# Minibinder mutations against coenzyme PQQ synthesis protein D

The target was bacterial coenzyme PQQ synthesis protein D.

Target sequence: MEITQYLIKNDDVLFTSMGEDAVLLHVNRGDYYSLNKVGARLWILTDGSKSIADLAGLITEEFEITREAAEKDILELAEQLVSEGLVKVAESPEDDKPAEGSA

Starting binder sequence: MSILERAALEMIKIVREERGATFGRYPLRKVLKSLSGVSEEDQRYIRRNLRKTRKEIMEYVKILN

Co-folded model of the target and the binder:
């Protein structure tokens, strides 16, 4: 997994905030998952338009964490999310089209 | 208090106790095993309505936290 890659949420995953933390539910597999406040914020920021590197940059703006630590932590979390089928990886943005858009 | 509300409170408690962990995994069965007094009627209801009860537990997590 590379920081230039993008994360795409699985449509079958529900999200509920729990204070600063979050709980995810995979409706078809039926497991619950927890995210701490950094992970919950990462989930919220993940809209298909941002690379892992972009997400790390945004996380360092909101938390007292180095860019290197943010990238490492996000890659580790992304591997876990992929492993559980909560997200998938893409080589380019899904919702951020390079053309002038559909407007 | 319903079994779904109790399961939601238990999940909130577990998640808060594991705050240092970035990512946790909790099958519903594991959450239910940490509760006392789960009747066979409750277990049957959950088993017959898995998608509905799992979603309802999520709603209680949103409400009760």
């Amino acid at each position: 997994m590379e920081i230039t890659q993008y994360l795409i949420k699985n449509d079958d995953v529900l999200f509920t905030s729990m204070g600063e933390d979050a709980v995810l539910l995979h409706v078809n597999r039926g497991d619950y998952y927890s995210l701490n406040k950094v992970g919950a914020r990462l989930w919220i920021l993940t809209d298909g338009s941002k690379s892992i590197a972009d997400l790390a940059g945004l996380i360092t703006e909101e938390f007292e964490i180095t860019r290197e630590a943010a990238e490492k932590d996000i890659l580790e979390l992304a591997e876990q999310l992929v492993s559980e089928g909560l997200v998938k990886v893409a080589e380019s943005p899904e919702d951020d089209k390079p053309a002038e858009g559909s407007a | 208090m319903s079994i779904l509300e109790r399961a939601a409170l238990e999940m909130i408690k577990i998640v808060r106790e594991e705050r240092g962990a970035t990512f946790g995994r909790y099958p519903l069965r594991k959450v239910l095993k940490s509760l006392s007094g789960v009747s066979e009627e409750d277990q049957r209801y959950i088993r017959r309505n898995l998608r509905k009860t799992r979603k309802e537990i999520m709603e209680y997590v949103k409400i009760l936290n």

All structures and binding effects described here were predicted by computation, not measured in a laboratory.

## Step 1: Arg54Leu

The binder with Arg54Leu was a stronger predicted hit than the starting design and became the incumbent. In the binder's fourth helix, leucine lay against target Leu25, Gly30 and Tyr32 as arginine had, and its backbone still hydrogen-bonded to Tyr32. The unchanged contacts did not explain the gain, although an uncharged side chain may have suited this largely nonpolar patch.

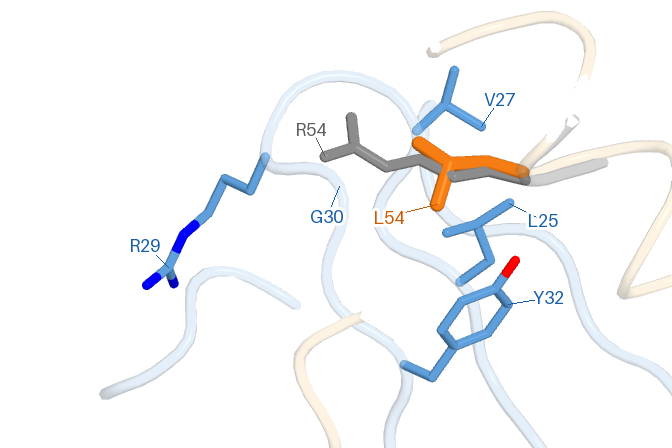
Arg54Leu, with the old side chain in gray, the new one in orange, and target residues including Leu25, Gly30 and Tyr32 in blue. Throughout, dashed lines are the polar contacts of just the one model drawn; the text goes by what most predictions agree on, which may be fewer bonds.

## Step 2: Arg25Gln

Introduced into the incumbent, Arg25Gln was a large setback for predicted binding. Arg25, on the binder's strand, had formed salt bridges with target Asp31 and Glu84, despite the like charge of target Arg29 nearby. Neutral glutamine kept only the contact with target Tyr33, suggesting that engaging the acidic residues mattered more than relieving the repulsion.

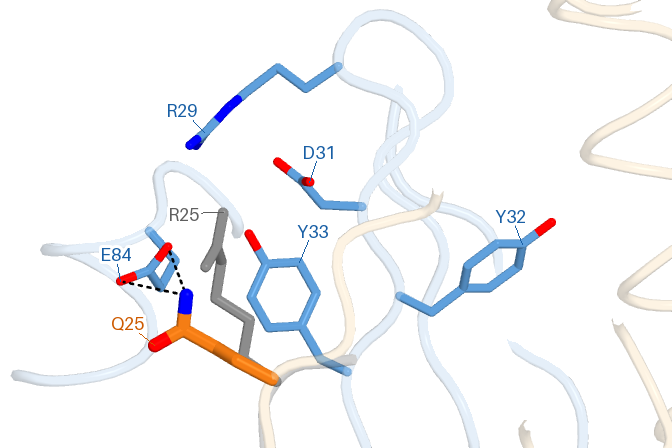
Arg25Gln beside target Arg29, Asp31, Tyr33 and Glu84.

## Step 3: Val15Asn

With Val15Asn, the complex was predicted to be far less stable. Valine in the binder's first helix had rested against target Met18 and Ser34. Asparagine kept Met18 and hydrogen-bonded to target Asp21 but left Ser34, while binder Asn65 lost its bond to the target Gly19 backbone. The new bond probably could not repay the cost of burying a polar amide.

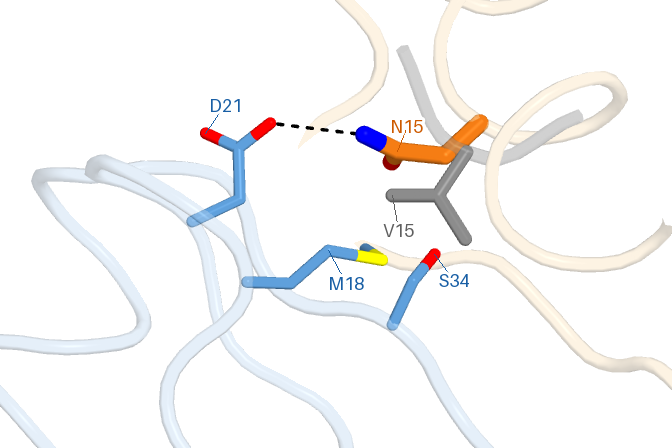
Val15Asn with target Met18, Asp21 and Ser34.

## Step 4: Arg25Lys + Leu28Phe + Leu54Gln + Lys55Gln

The binder with Arg25Lys + Leu28Phe + Leu54Gln + Lys55Gln was predicted to underperform the incumbent by a wide margin. Lys25 kept the salt bridge to target Glu84 but not to Asp31, and Phe28 left target Tyr32 to graze Gly30 and Asp31. Gln54 traded target Gly30 and Tyr32 for hydrogen bonds to Thr16 and the Val23 backbone, while Gln55 let go of target Leu14 and Val27. No single loss could be blamed.

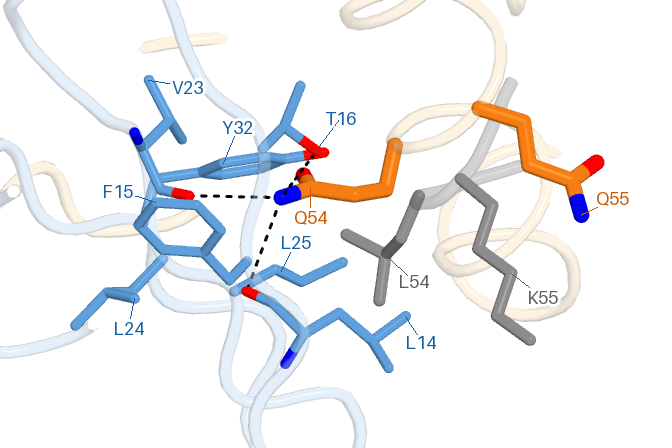
Leu54Gln + Lys55Gln near target Leu14, Thr16, Val23 and Leu25, with the old binder laid onto the new pose.

## Step 5: Phe23Trp + Arg25Met + Leu28Ile + Lys55Tyr

The Phe23Trp + Arg25Met + Leu28Ile + Lys55Tyr mutant was computed to be strongly affinity-reducing. The bulkier Trp23 hydrogen-bonded to target Gln80 but lost Leu35, Leu81 and Leu86 of the pocket that had held phenylalanine. Met25 could form no salt bridges, and Tyr55 found no lasting partner. The binder shifted, with Ile28 pairing backbones with target Gly30 and binder Tyr26 losing target Tyr33 and Ser34.

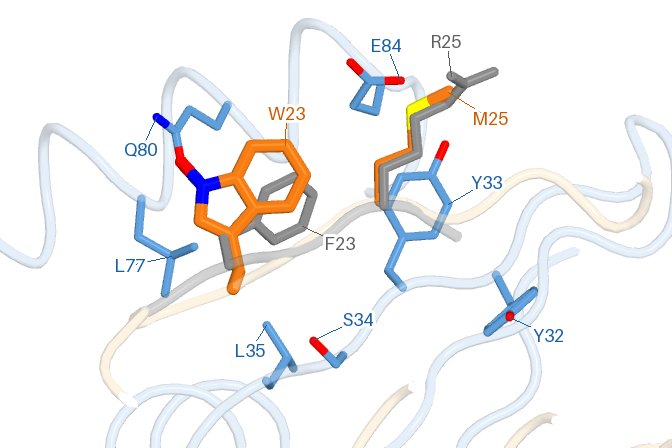
Phe23Trp + Arg25Met among target Tyr33, Leu35, Leu77, Gln80 and Glu84.

## Step 6: Met11Ile + Arg25Tyr + Tyr26Phe + Val61Ile

The Met11Ile + Arg25Tyr + Tyr26Phe + Val61Ile mutations left predicted affinity about the same and were not carried forward. Ile11 preserved contact with target Val23 and Tyr32, as did Ile61 with target Thr16 and Met18. Phe26 kept its packing but lacked the hydroxyl to bond with target Ser34. Tyr25 gave up the salt bridges yet hydrogen-bonded to target Asp31 and lay against Tyr33, which may have partly compensated.

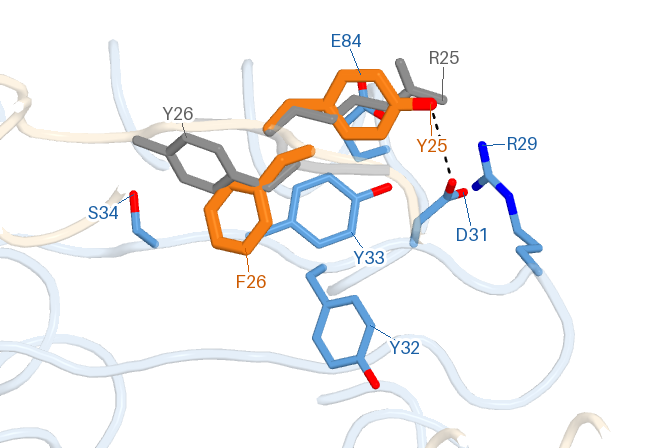
Arg25Tyr + Tyr26Phe alongside target Asp31, Tyr32, Tyr33, Ser34 and Glu84.

## Step 7: Arg16Ile + Thr22Val + Tyr26His + Leu54Arg

The binder with Arg16Ile + Thr22Val + Tyr26His + Leu54Arg was a stronger predicted hit and became the incumbent. Ile16 settled onto target Met18, which arginine had only brushed. Val22 kept threonine's contacts with target Asn36 and Leu77. His26 stopped packing against target Tyr32 but retained the backbone pairing with it and the hydrogen bond to Ser34. The restored Arg54 added a bond to the target Gly30 backbone.

Nearby, the backbones of binder Arg19 and Ala21 gained bonds to target Asn36, and binder Val15 reached target Asp21, although binder Gly24 lost its bond to the target Ser34 side chain. This step alone could not apportion the credit, and it did not show that undoing Arg54Leu helped.

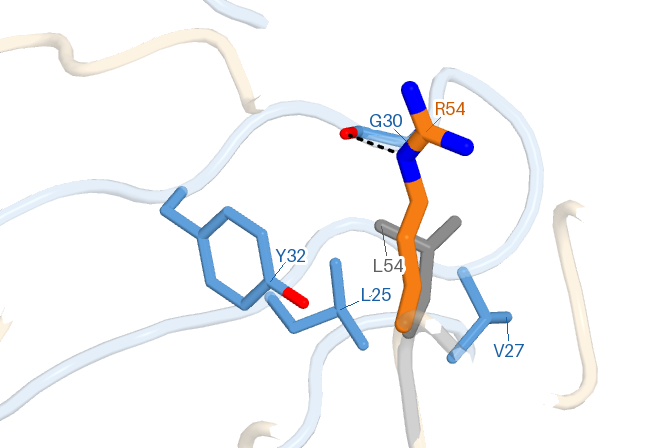
Leu54Arg against target Leu25, Val27, Gly30 and Tyr32.

## Step 8: Arg25Glu

Introduced into the new incumbent, Arg25Glu was a severe setback for predicted binding. The binder could no longer be placed reliably on the target. A negative charge had replaced the arginine bridging target Asp31 and Glu84, so repulsion was the likely cause.

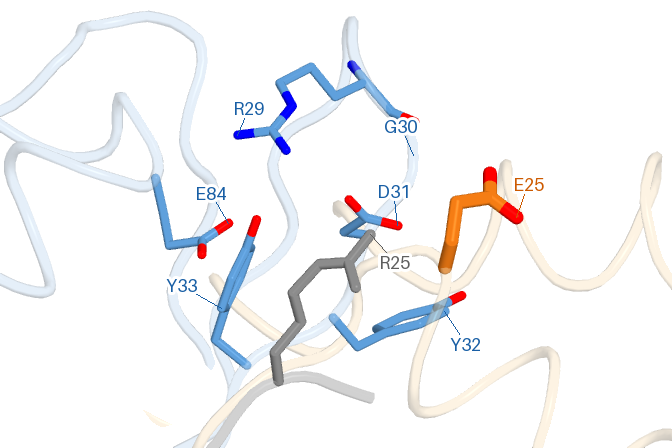
Arg25Glu near target Arg29, Asp31 and Glu84, with the variant laid onto the earlier design's pose.

## Step 9: Val22Leu + Arg25His + Arg54Tyr + Lys62Arg

Once the binder acquired Val22Leu + Arg25His + Arg54Tyr + Lys62Arg, the modelled complex was far less stable. Leu22 kept its backbone bond, but its side chain moved from target Asn36 and Leu77 to Val38 and Asp73. His25 replaced the salt bridges with a hydrogen bond to target Asp31, Tyr54 retained only target Leu25, and Arg62 scarcely reached target Thr16. Tyr25 had made similar contacts to His25 in step 6, so the missing salt bridges may not have been the whole explanation.

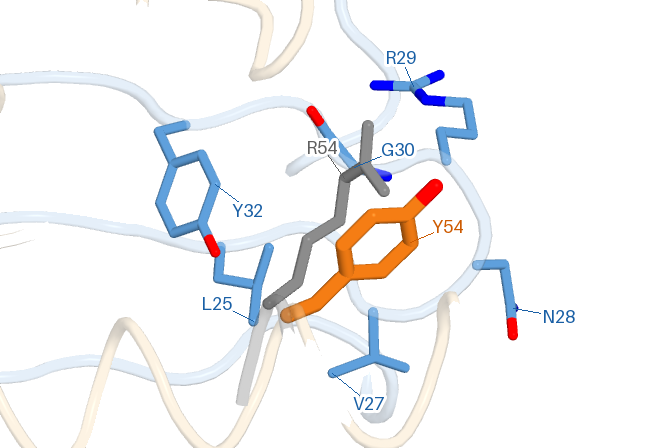
Arg54Tyr beside target Leu25, Gly30 and Tyr32.

## Step 10: His26Phe

The binder with His26Phe fell far short of the incumbent in predicted binding. Phenylalanine kept the strand pairing and added packing against target Tyr32, but could not hydrogen-bond to Ser34. Binder Arg19 and Ala21 lost their bonds to target Asn36, although other contacts appeared, including binder Gly24 to the target Ser34 side chain. Phe26 had been tolerated within step 6, so its cost probably depended on the surrounding design, perhaps on loop bonds that the earlier incumbent lacked.

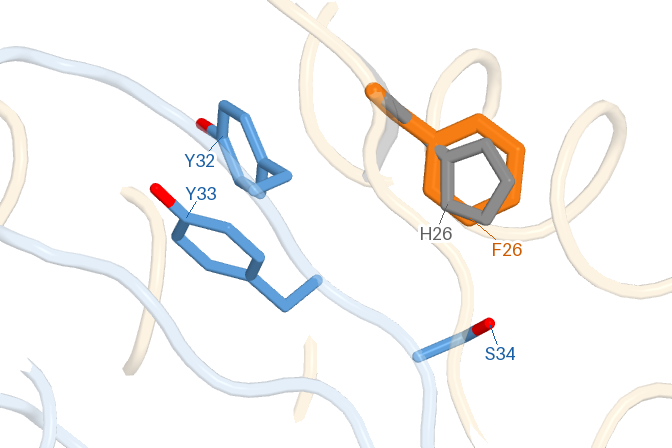
His26Phe with target Tyr32, Tyr33 and Ser34.

## Step 11: Arg19Lys

The prediction classed Arg19Lys as strongly affinity-reducing. Arg19, in the loop before the binder's strand, had made a salt bridge with target Asp21 and a backbone bond to Asn36. Lysine held no steady contact, and distant links such as binder Arg51 to target Asn28 also went. Positive charge alone seemed insufficient without arginine's reach and broad guanidinium group.

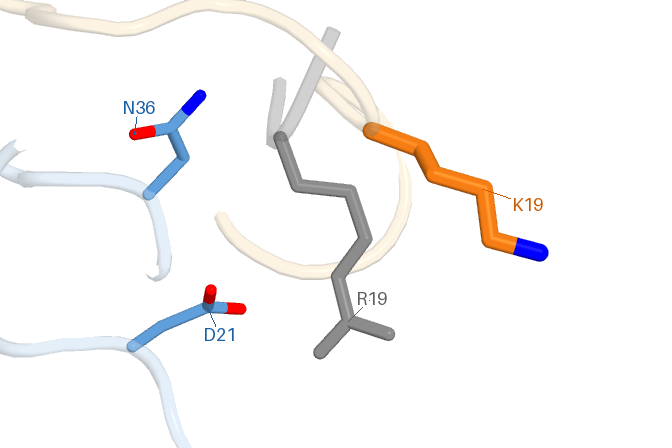
Arg19Lys near target Asp21 and Asn36.

## Step 12: Phe23Tyr

The Phe23Tyr mutation badly compromised predicted affinity. Tyrosine still touched target Tyr33, Leu77, Gln80 and Leu81 but lost Leu35, Glu84 and Leu86. Binder Arg19 and Ala21 again released target Asn36, and fresh packing elsewhere did not compensate. The leucine-lined pocket probably accommodated the added hydroxyl poorly.

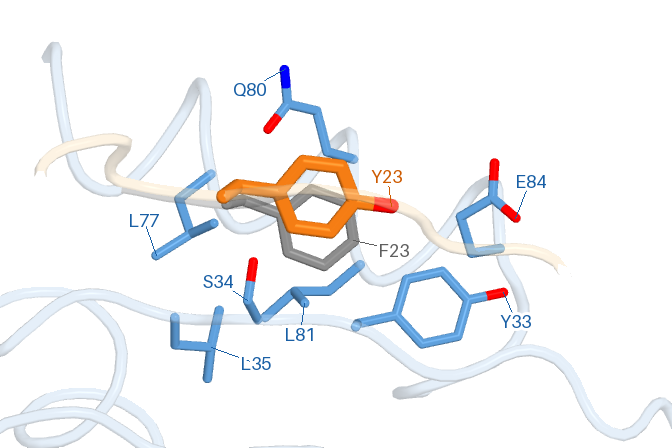
Phe23Tyr among target Tyr33, Leu35, Leu77, Gln80 and Leu81.

## Step 13: Met11Val + Val15Met + Arg25Trp + Leu28Phe

The binder with Met11Val + Val15Met + Arg25Trp + Leu28Phe was a far weaker predicted hit than the incumbent. Val11 kept the same partners, Met15 exchanged target Asp21 for Val23, and Phe28 moved from target Tyr32 to Gly30 and Asp31. Trp25 lay against target Asp31 and Tyr33 without salt bridges. Binder Arg19 also lost its bridge to target Asp21 and, along with binder Ala21, its bond to target Asn36. These polar losses plausibly acted together.

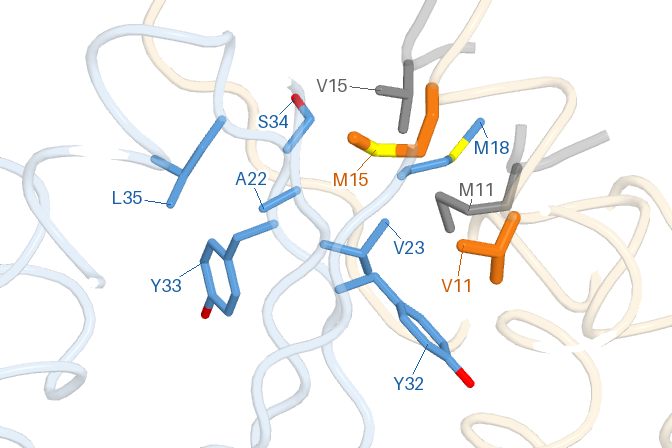
Met11Val + Val15Met beside target Met18, Val23, Tyr32 and Ser34.

## Step 14: Gly20His

Placed in the binder's loop, Gly20His was a major setback for predicted binding. Both residues merely grazed target Asn36, so local contacts did not explain the result. Farther away, the fourth helix gained some packing, but binder Arg51 and Arg54 lost hydrogen bonds to target Asn28 and Tyr32, respectively. Glycine may have allowed a loop shape that histidine disfavored.

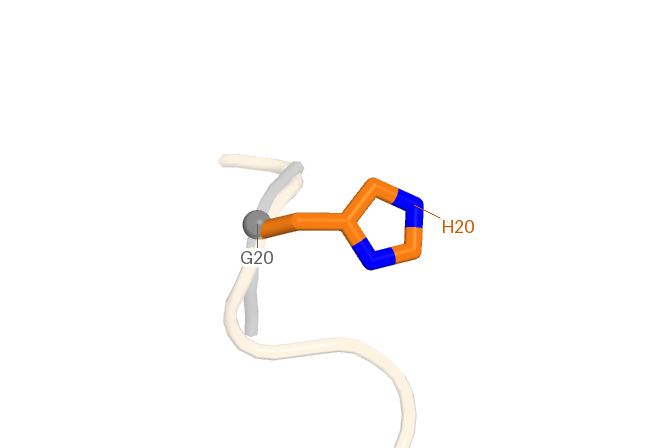
Gly20His, with no target residue close enough to be drawn.

## Step 15: Met11Arg + Phe23Gln + Arg25Pro + Arg51Asp

With Met11Arg + Phe23Gln + Arg25Pro + Arg51Asp, the complex was expected to be far less stable. No dependable arrangement emerged, leaving the new contacts unknown. Plausible liabilities included a charge facing target Val23 and Tyr32, an amide replacing the pocket-filling ring, and a proline that could distort the strand and form no salt bridges. The shorter Asp51 might also have missed target Asn28.

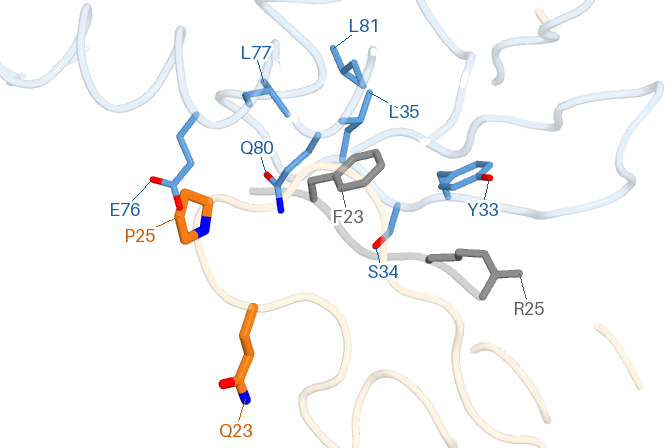
Phe23Gln + Arg25Pro near target Tyr33, Leu35, Leu77 and Leu81, with the variant laid onto the earlier design's pose.

## Step 16: Val22Thr

The binder with Val22Thr was predicted to underperform the incumbent substantially. Threonine kept the backbone bond to target Asn36 and the contact with Leu77 but no longer nestled against Asn36. Binder Arg19 lost its links to target Asp21 and Asn36. This reversal isolated one mutation from step 7 and suggested that nonpolar valine helped seat the loop in this design.

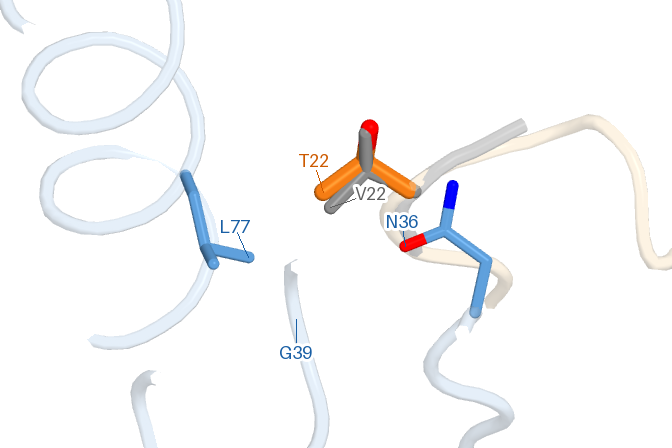
Val22Thr with target Asn36, Gly39 and Leu77.

## Step 17: Ile12Met + Val15Leu + Arg19Phe + Phe23Val

The Ile12Met + Val15Leu + Arg19Phe + Phe23Val mutant was computed to be sharply affinity-reducing. Its position on the target was too uncertain to assign contacts. Val23 was probably too small for the pocket, Phe19 could not form a salt bridge with target Asp21, and the helix mutations may have disturbed the fit around target Met18. Their effects could not be separated.

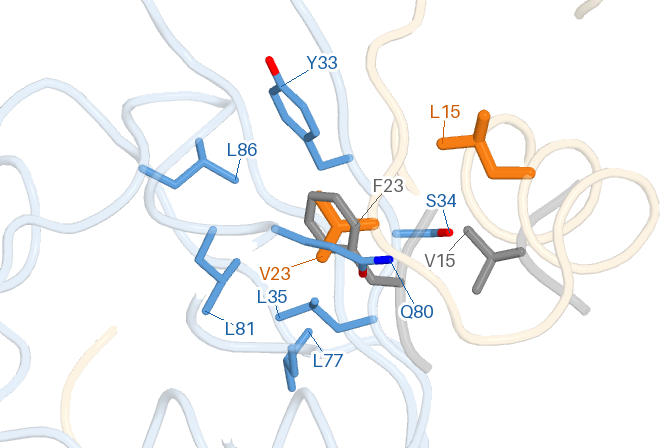
Val15Leu + Phe23Val, shown with target Tyr33, Ser34, Leu35, Leu77, Leu81 and Leu86.

## The final design

The best design was the incumbent from step 7, carrying Arg16Ile + Thr22Val + Tyr26His, with position 54 back at its original arginine. It was predicted to bind far better than the start, and its interface was modelled with confidence.

Final binder sequence: MSILERAALEMIKIVIEERGAVFGRHPLRKVLKSLSGVSEEDQRYIRRNLRKTRKEIMEYVKILN

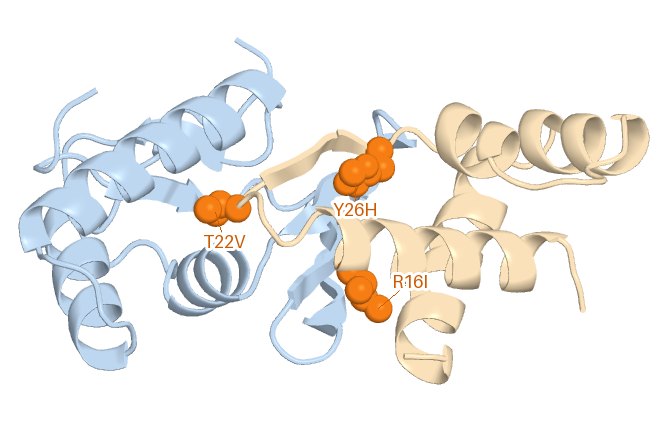
The whole final complex, with the target in pale blue, the binder in pale orange, and the side chains that differ from the start as orange spheres.

## What the predictions favored

The predictions favored a binder whose Val22, Gly24 and His26 paired backbones with target Asn36, Ser34 and Tyr32. Along this stretch, they preferred a small nonpolar valine at 22, phenylalanine at 23 for the leucine-lined pocket, arginine at 25 for target Asp31 and Glu84, and a ring at 26 able to hydrogen-bond to target Ser34. Binder Tyr25 and Phe26 were tolerated only within one earlier combination. The preceding loop did best with Gly20 and with Arg19 reaching target Asp21.

On the flanks, nonpolar binder residues 12, 15 and 16 covered target Met18, while binder Met11 and Met58 covered target Val23 and Tyr32, though of these only position 15 was tested alone. Binder position 54 accepted leucine or arginine, with leucine ahead in the only direct comparison.

The predictions argued against asparagine at binder position 15, histidine at 20, and glutamine or a negative charge at 25. Even the conservative-looking Arg19Lys, Val22Thr, Phe23Tyr and His26Phe were costly in the final design, and each loosened the loop's modelled hold on target Asn36.